Interviewer: Which surface of the target does this antibody Fv cover?

Designer: A patch of helices and loops on a bacterial tributyrin esterase, where acidic side chains mix with glutamines and hydrophobic residues. Every structure and binding outcome here is a computed prediction, and none comes from an assay.

Interviewer: The target sequence is: MVYVHSYYDYILEVYDYVHQILPLSNKREDNYIAGRSMGGYGTIKFALTQSQLFSKAAMLSAVFDVSMIGQYEWYDFSPQSVVGDANHIAGTQFDPYYLVEQVVDQHKDLPQLYIKCGTEDELYQGNIDFIQFLNLKEVPYHFKESTGVHDYAYWDKAIKEVIEEFTA

The starting binder is: VH: EVKLQESGGGLVQPGGSLKLSCATSGFEFRSSHMYWVRQTPEKRLEWVAYIHYYINITYYPDTVKGRFTISRDNAKNTLYLQMSRLKSEDTAMYYCARLDDYYNIAYWGQGTTVTVSS VL: DIVLTQSPSSLSASLGDTITITCHASQNVKKFLSWYQQKPGNIPKLLIYKASKLQTGVPSRFSGSGSGTGFTLTISSLQPEDIATYYCQQRNGVTVTFGGGTKLEIK

Predicted complex (target, then binder):
């Protein structure tokens, strides 16, 4: 889930608040995160920057390639509202490729990464390229593809598979 | 304004090597996926190399794999194609191209001619 | 490699005509097919992507259709500036192949 300006900080505030109010486990192994499309972009950012909070992360039809953020619309959100100036995000804290390098260089413990994308989704190539990069950096992941487009029918199936994989 | 300007073409003998350059301006090069596409004298269009915006993710068709190497210098906003073991079949106009947000080859340079002949 | 076969290879038509160019793919390319126009002496120009989506700035008399293995470019109300060679192009990820081209002449 991603909001205009400082979405990252807002999610951290929600996480802290929920753990103060509810009798939830603070154990890393008991906390998971998942998201789709631009929410998948948020999920990979959290997985790579707040790796101590979550043991498993699922990115469903996610945006990994920051050059493609400008083509995506979701519930009337604009790309500028998510990352500001999309032309200046490559190689920054907004770029999942850069964040992977930081995590590897700093020897951080990563959550288990689960990646799913439909083969007819325009984001499919971005997922394949990111996976190839994870392979080059020797970062483990689980990847499963199937036929599908960028729609709720695909995501309904994908989230059910993720829940099964998370609890297996 | 997006500008792509190729250079480095010329006449080379079979088995020779040549390095093409593509100077870019008017867009953020380091965020851009880039292609080399060639057009043969018979007017056929052929993709010859692709490079991802970040690092070391490259693809080639079998016809040039192992002989051609695409690379980029983000500090100089410049794309390269290193060609080696050139064959007469490599004679073509070589275009530098940029992908748009939908993975279309939407922005083309004017091309540089490579002629491989004895 | 996915082979694209364009038909016809050349075509002569009158101003104002509606013409159709076909592109057949040797394998299922879903909707990842584009059409390019190359006027004499010029670089290729993208017309249509994703089988039927019109590129910005392209006149609405151009249209595309199809999916899987069969695709069609249609040009209605043919104009003098439409003299060009037309290419289909498929992509499988970032790897692409082009059709052999269709040369359009106006009589």
């Amino acid at each position: 889930m991603v909001y205009v300006h400082s979405y990252y900080d807002y999610i951290l505030e929600v996480y802290d608040y929920v753990h103060q109010i509810l009798p939830l486990s603070n154990k890393r192994e008991d906390n998971y995160i998942a998201g789709r499309s631009m929410g998948g972009y948020g999920t990979i950012k959290f997985a790579l920057t707040q790796s101590q909070l979550f043991s498993k992360a699922a990115m469903l039809s996610a945006v990994f390639d920051v050059s493609m953020i400008g083509q995506y619309e979701w519930y009337d959100f604009s790309p500028q509202s998510v990352v500001g100036d999309a032309n200046h995000i490559a190689g920054t804290q907004f770029d999942p490729y850069y964040l992977v390098e930081q995590v590897v260089d700093q020897h951080k413990d990563l959550p288990q990464l689960y990646i799913k994308c439909g083969t007819e989704d325009e984001l499919y190539q971005g997922n394949i390229d990111f996976i190839q990069f994870l392979n080059l950096k020797e970062v483990p992941y689980h990847f499963k593809e199937s036929t599908g487009v960028h729609d709720y029918a695909y995501w309904d199936k994908a989230i059910k598979e993720v829940i099964e994989e998370f609890t297996a | 304004e997006v500008k792509l300007q190729e250079s480095g073409g010329g006449l080379v003998q079979p088995g020779g090597s040549l390095k093409l350059s593509c100077a870019t301006s008017g867009f953020e090069f380091r965020s851009s996926h880039m292609y080399w596409v060639r057009q043969t004298p018979e007017k056929r269009l052929e993709w010859v190399a692709y490079i991802h915006y970040y690092i070391n993710i490259t693809y080639y068709p079998d016809t040039v794999k192992g002989r051609f190497t695409i690379s980029r210098d983000n500090a100089k906003n410049t794309l390269y194609l290193q060609m080696s073991r050139l064959k007469s079949e490599d004679t073509a106009m070589y275009y530098c191209a940029r992908l748009d947000d939908y993975y279309n080859i939407a922005y083309w340079g004017q091309g540089t001619t490579v002629t491989v002949s004895s | 490699d996915i082979v694209l076969t364009q038909s016809p290879s050349s075509l002569s038509a009158s101003l104002g005509d509606t013409i159709t160019i076909t592109c057949h793919a040797s394998q299922n390319v879903k909707k990842f097919l584009s059409w390019y126009q190359q006027k004499p002496g010029n670089i290729p120009k993208l017309l249509i992507y994703k089988a039927s989506k019109l590129q910005t700035g392209v006149p609405s008399r151009f249209s595309g259709s199809g999916s899987g293995t069969g695709f069609t470019l249609t040009i209605s109300s043919l104009q003098p500036e439409d003299i060009a060679t037309y290419y289909c192009q498929q992509r499988n990820g970032v790897t692409v192949t082009f059709g052999g081209g269709t040369k359009l002449e106006i009589k």

Where do its loops sit?

Designer: Heavy CDR2 lies over target Tyr97 and Phe133, heavy CDR3 reaches target Met68 and Gln71, and the light chain meets target Glu120, Glu122 and Gln125. Binder residues are marked heavy or light, and numbering is sequential along each chain.

Interviewer: Give me a call on light G93L: keep, cut, or indifferent?

Designer: Cut; predicted binding worsens. In light CDR3, leucine rests against target Gln125, which glycine only grazes. However, heavy Tyr103 loses both that glutamine and its hydrogen bond to target Asp65, so the added bulk may displace a more useful partner.

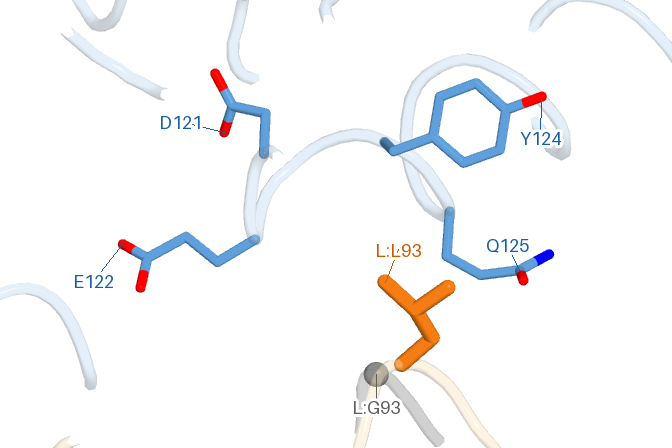
Light G93L near target Tyr124 and Gln125, with the old residue gray, the new one orange and target residues blue. Each close-up shows one of several predicted models, with close polar atoms joined by dashes; a bond that most other predictions lack is treated as absent in the text.

Interviewer: Would heavy N56S with light K30H be preferred over the baseline?

Designer: Yes, it is predicted to bind better and becomes the baseline. The pose shifts, and light His30 trades lysine's contact with target Glu120 for packing against target Thr119 and Tyr124, plus hydrogen bonds to Tyr124 and Glu145. Heavy Ser56 hydrogen-bonds to target Glu101, whereas asparagine only brushes target Leu136. This round cannot separate the two mutations.

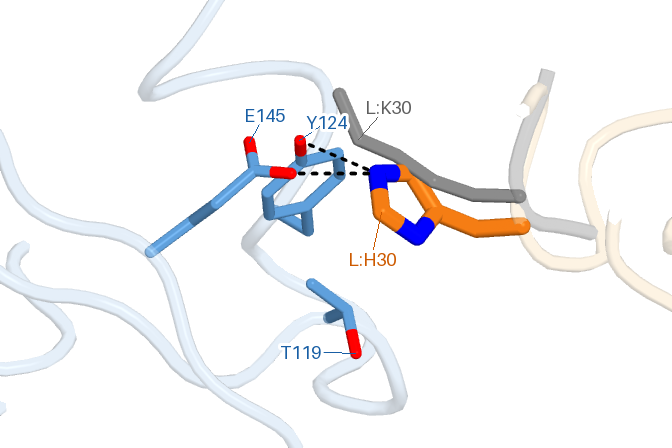
Light K30H with target Thr119, Tyr124 and Glu145.

Interviewer: Should I expect heavy Y59T to boost binding?

Designer: No, expect a decline. This CDR2 tyrosine lies against target Gln132 and Leu136, and threonine seems too short to reach that helix. The bond from heavy Ser56 to target Glu101 also goes.

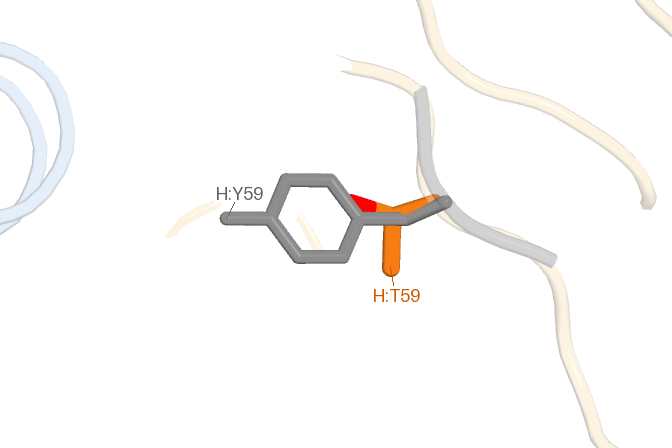
Heavy Y59T, with no target residue near enough to draw.

Interviewer: What is your call on light F32T?

Designer: Cut; modelled binding is far worse. The CDR1 phenylalanine presses against target Tyr124 and Gln125, while threonine finds no lasting contact and the pose moves. The ring probably helps seat the light chain.

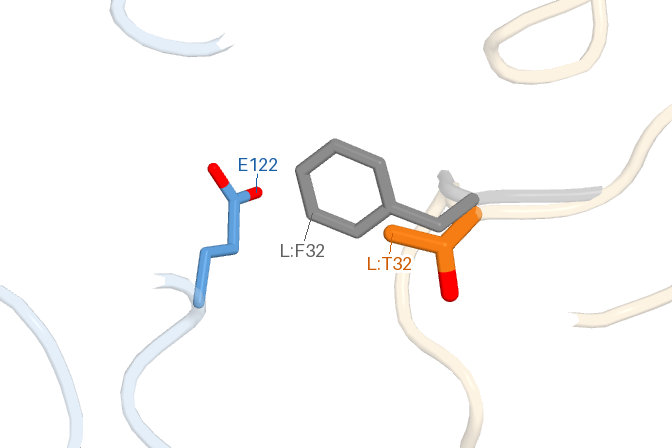
Light F32T with target Glu122.

Interviewer: Would heavy D101S with light H30K be preferred?

Designer: No, the baseline is predicted to bind better. Heavy Ser101 touches target Met68 instead of Gln71. Light Lys30 returns to target Glu120, giving up histidine's hydrogen bonds as the pose shifts. Either mutation could be responsible.

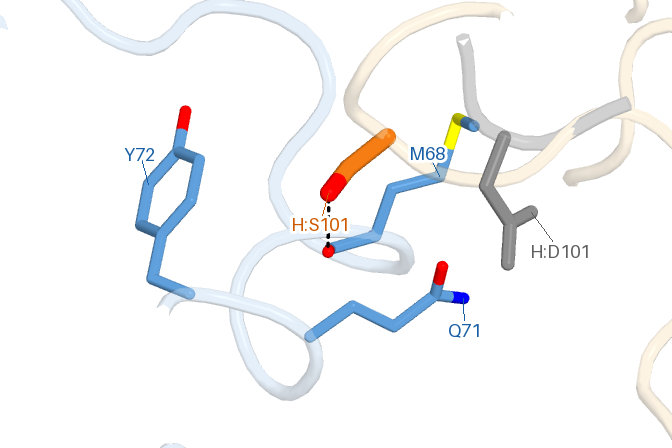
Heavy D101S with target Met68, Gln71 and Tyr72.

Interviewer: Should I expect a boost from heavy Y103H?

Designer: No, expect a steep decline. Tyrosine hydrogen-bonds to target Asp65 and fits against target Met68, Gln125 and Gly126. Histidine retains Met68 and Gln125 but bonds to target Asp129 instead. The smaller ring apparently cannot span the same site.

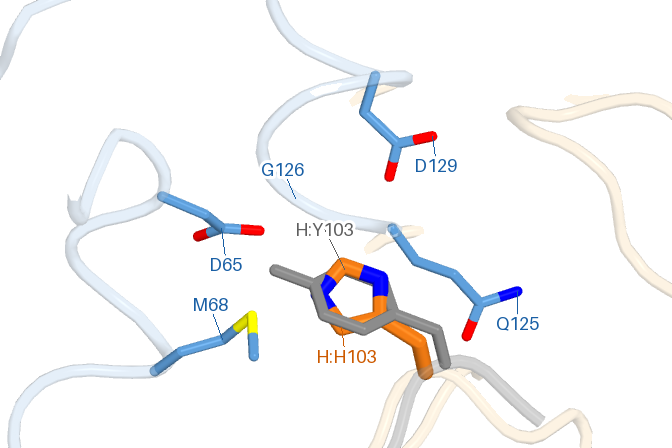
Heavy Y103H with target Asp65, Met68, Gln125 and Asp129.

Interviewer: Heavy Y59L with heavy Y103G: keep, cut, or indifferent?

Designer: Cut; computed binding falls sharply. Heavy Leu59 holds target Leu136 but loses Gln132. Heavy Gly103 merely skims target Met68, without tyrosine's packing or its bond to target Asp65. Both losses plausibly contribute.

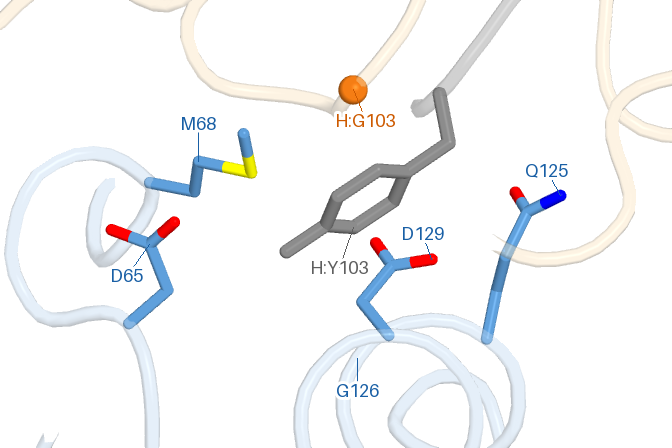
Heavy Y103G with target Asp65, Met68, Gln125 and Gly126.

Interviewer: Would heavy I57M be preferred over the baseline?

Designer: No; predicted binding is about the same, so isoleucine stays. Both side chains lie against target Tyr97 and Phe133, suggesting that either supplies enough hydrophobic surface there.

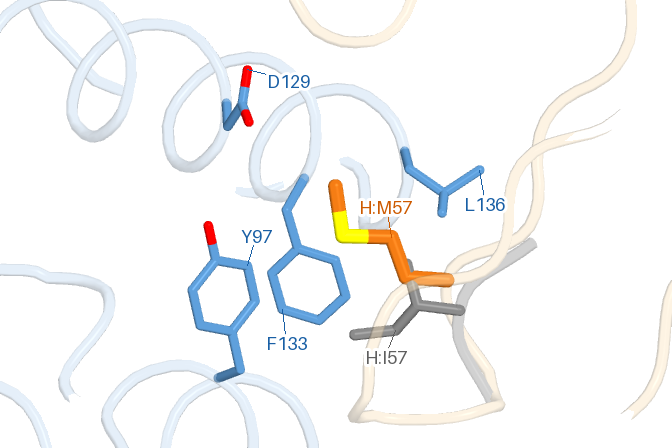
Heavy I57M with target Tyr97 and Phe133.

Interviewer: Should heavy D101L with light H30Y boost binding?

Designer: No, expect a large drop. Heavy Leu101 keeps aspartate's contact with target Gln71 and adds Met68 and Tyr72. Light Tyr30, though, sits against target Glu120 without histidine's hydrogen bonds, and the pose changes. The extra packing does not appear to compensate, although neither mutation is isolated.

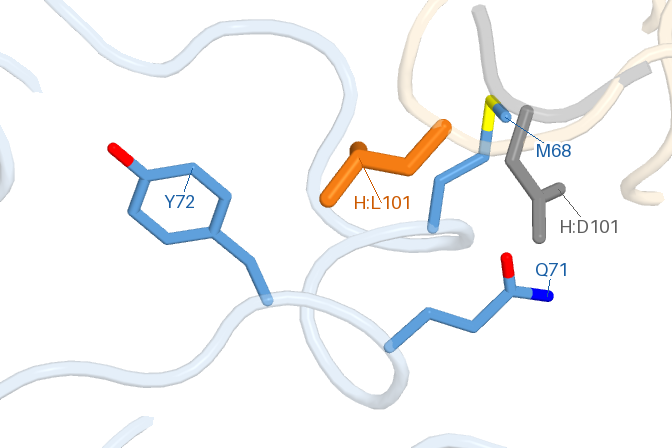
Heavy D101L with target Met68, Gln71 and Tyr72.

Interviewer: Give me a call on heavy Y59R.

Designer: Cut; predicted binding is much worse. The variant cannot be placed reliably on the target, so there are no new contacts to explain it. A flexible, charged side chain may be a poor substitute for a ring against target Gln132 and Leu136.

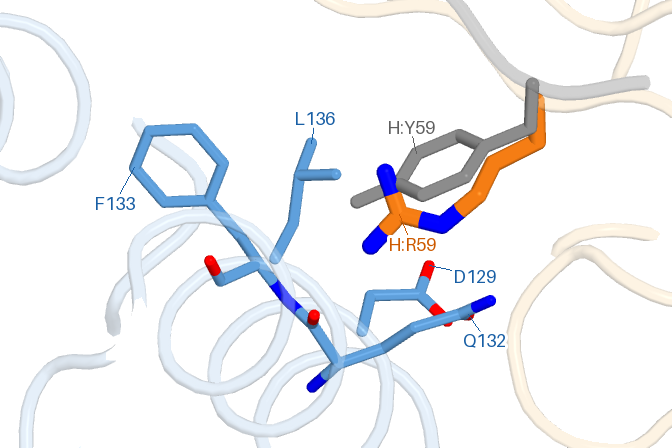
Heavy Y59R laid onto the baseline pose, near target Gln132 and Leu136.

Interviewer: Would heavy Y54K with light R91H be preferred?

Designer: No, the predictions favor the baseline. Heavy Lys54 forms a salt bridge with target Glu101 but abandons tyrosine's packing against target Gly91 and Tyr98. Light His91 exchanges arginine's salt bridge to target Asp129 for a backbone hydrogen bond with target Gln125. Either trade could carry the cost.

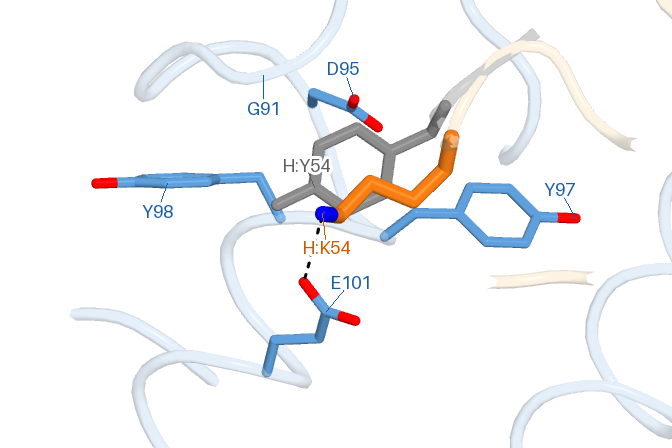
Heavy Y54K with target Gly91, Tyr98 and Glu101.

Interviewer: Should I expect light H30R to boost binding?

Designer: No, expect a decline. Arginine finds no stable partner, the contacts with target Thr119, Tyr124 and Glu145 disappear, and the pose shifts. This single mutation shows that histidine matters in the model, probably through its compact shape and hydrogen-bond geometry.

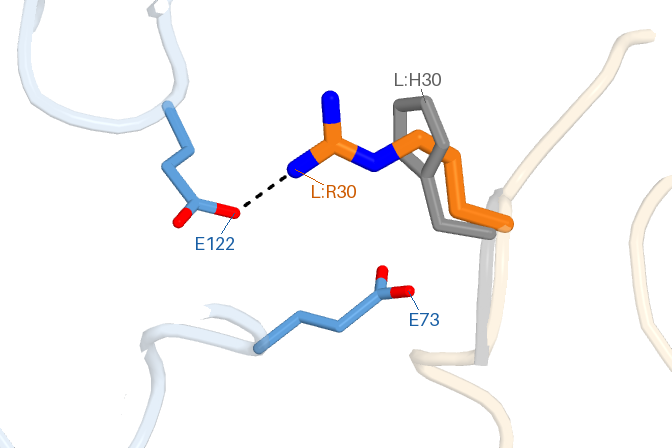
Light H30R with target Glu73 and Glu122.

Interviewer: And your call on heavy S31G with light H30K?

Designer: Cut; modelled binding worsens greatly. In CDR1, heavy Gly31 grazes target Ser67, as serine does, and also Ala90. Light Lys30 hardly reaches target Thr119 and lacks histidine's hydrogen bonds. That loss fits earlier rounds, but glycine's flexibility may add to it.

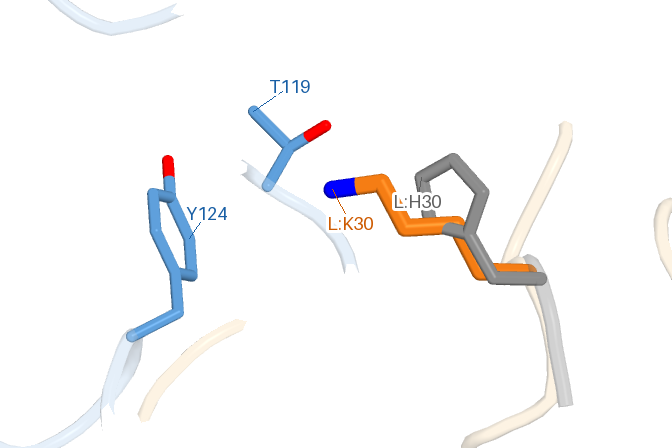
Light H30K with target Thr119 and Tyr124.

Interviewer: Would light V94F be preferred over the baseline?

Designer: Yes, it is predicted to bind better and is carried forward. Phenylalanine preserves valine's packing and backbone hydrogen bond with target Gln132 while also reaching target Asp129. The larger CDR3 side chain likely helps by covering more of that helix.

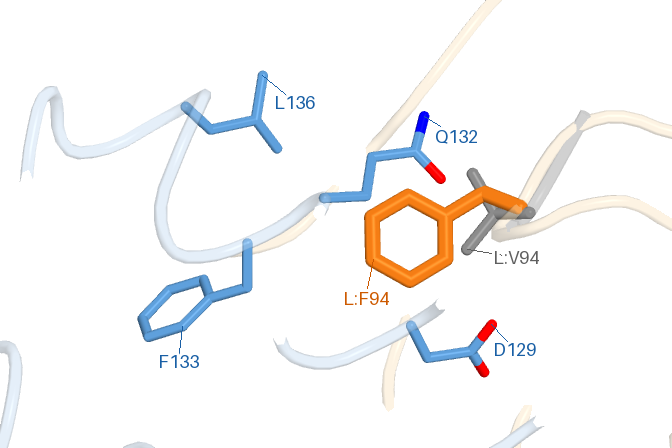
Light V94F with target Asp129 and Gln132.

Interviewer: Should I expect a boost from heavy S56K with light F94H?

Designer: No, expect a decline. Heavy Ser56 only brushes target Glu101 in this baseline, and lysine makes no lasting contact. Light His94 touches target Gln125 and hydrogen-bonds to Asp129, but lets go of Gln132. That loss may matter, though the mutations come together.

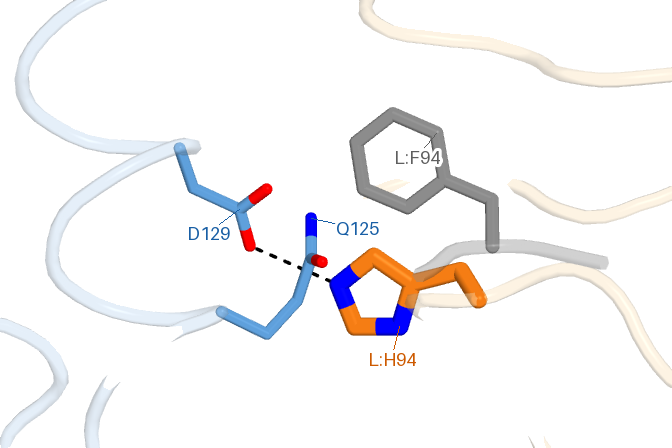
Light F94H with target Gln125 and Asp129.

Interviewer: Which design comes out best overall?

Designer: The one carrying heavy N56S, light K30H and light V94F. It is predicted to bind far better than the start, with a confidently modelled interface.

Its sequence is: VH: EVKLQESGGGLVQPGGSLKLSCATSGFEFRSSHMYWVRQTPEKRLEWVAYIHYYISITYYPDTVKGRFTISRDNAKNTLYLQMSRLKSEDTAMYYCARLDDYYNIAYWGQGTTVTVSS VL: DIVLTQSPSSLSASLGDTITITCHASQNVHKFLSWYQQKPGNIPKLLIYKASKLQTGVPSRFSGSGSGTGFTLTISSLQPEDIATYYCQQRNGFTVTFGGGTKLEIK

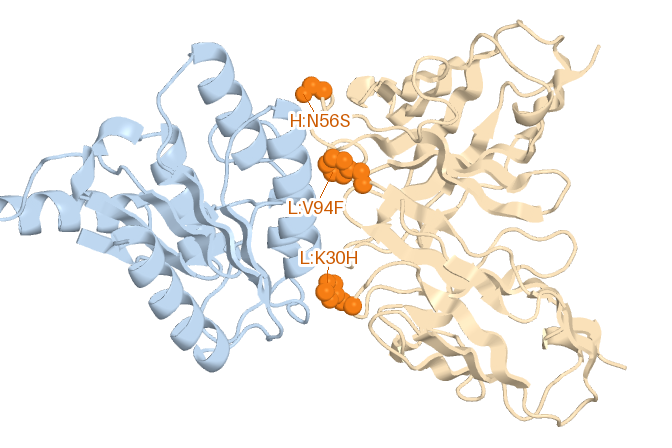
The final complex, with the target pale blue, the binder pale orange and the mutated side chains as orange spheres.

Interviewer: So what does this target want from a binder?

Designer: The predictions favor well-fitted rings backed by specific polar bonds. On the heavy chain, that means Tyr103 spanning target Asp65 and Gln125, and Tyr59 against target Gln132 and Leu136. Heavy position 57 accepts isoleucine or methionine. On the light chain, they favor His30 bonding to target Tyr124 and Glu145, Phe32 against target Tyr124 and Gln125, and Phe94 over target Asp129 and Gln132.

Heavy Tyr54, Ser56 and Asp101, and the salt bridge from light Arg91, are reasonable to retain, though no round isolates them. The predictions discourage shrinking heavy Tyr59, heavy Tyr103 or light Phe32, and placing leucine at light position 93. Nor do they reward positive charge simply because the surface is acidic: every variant that introduces lysine or arginine is predicted to bind worse.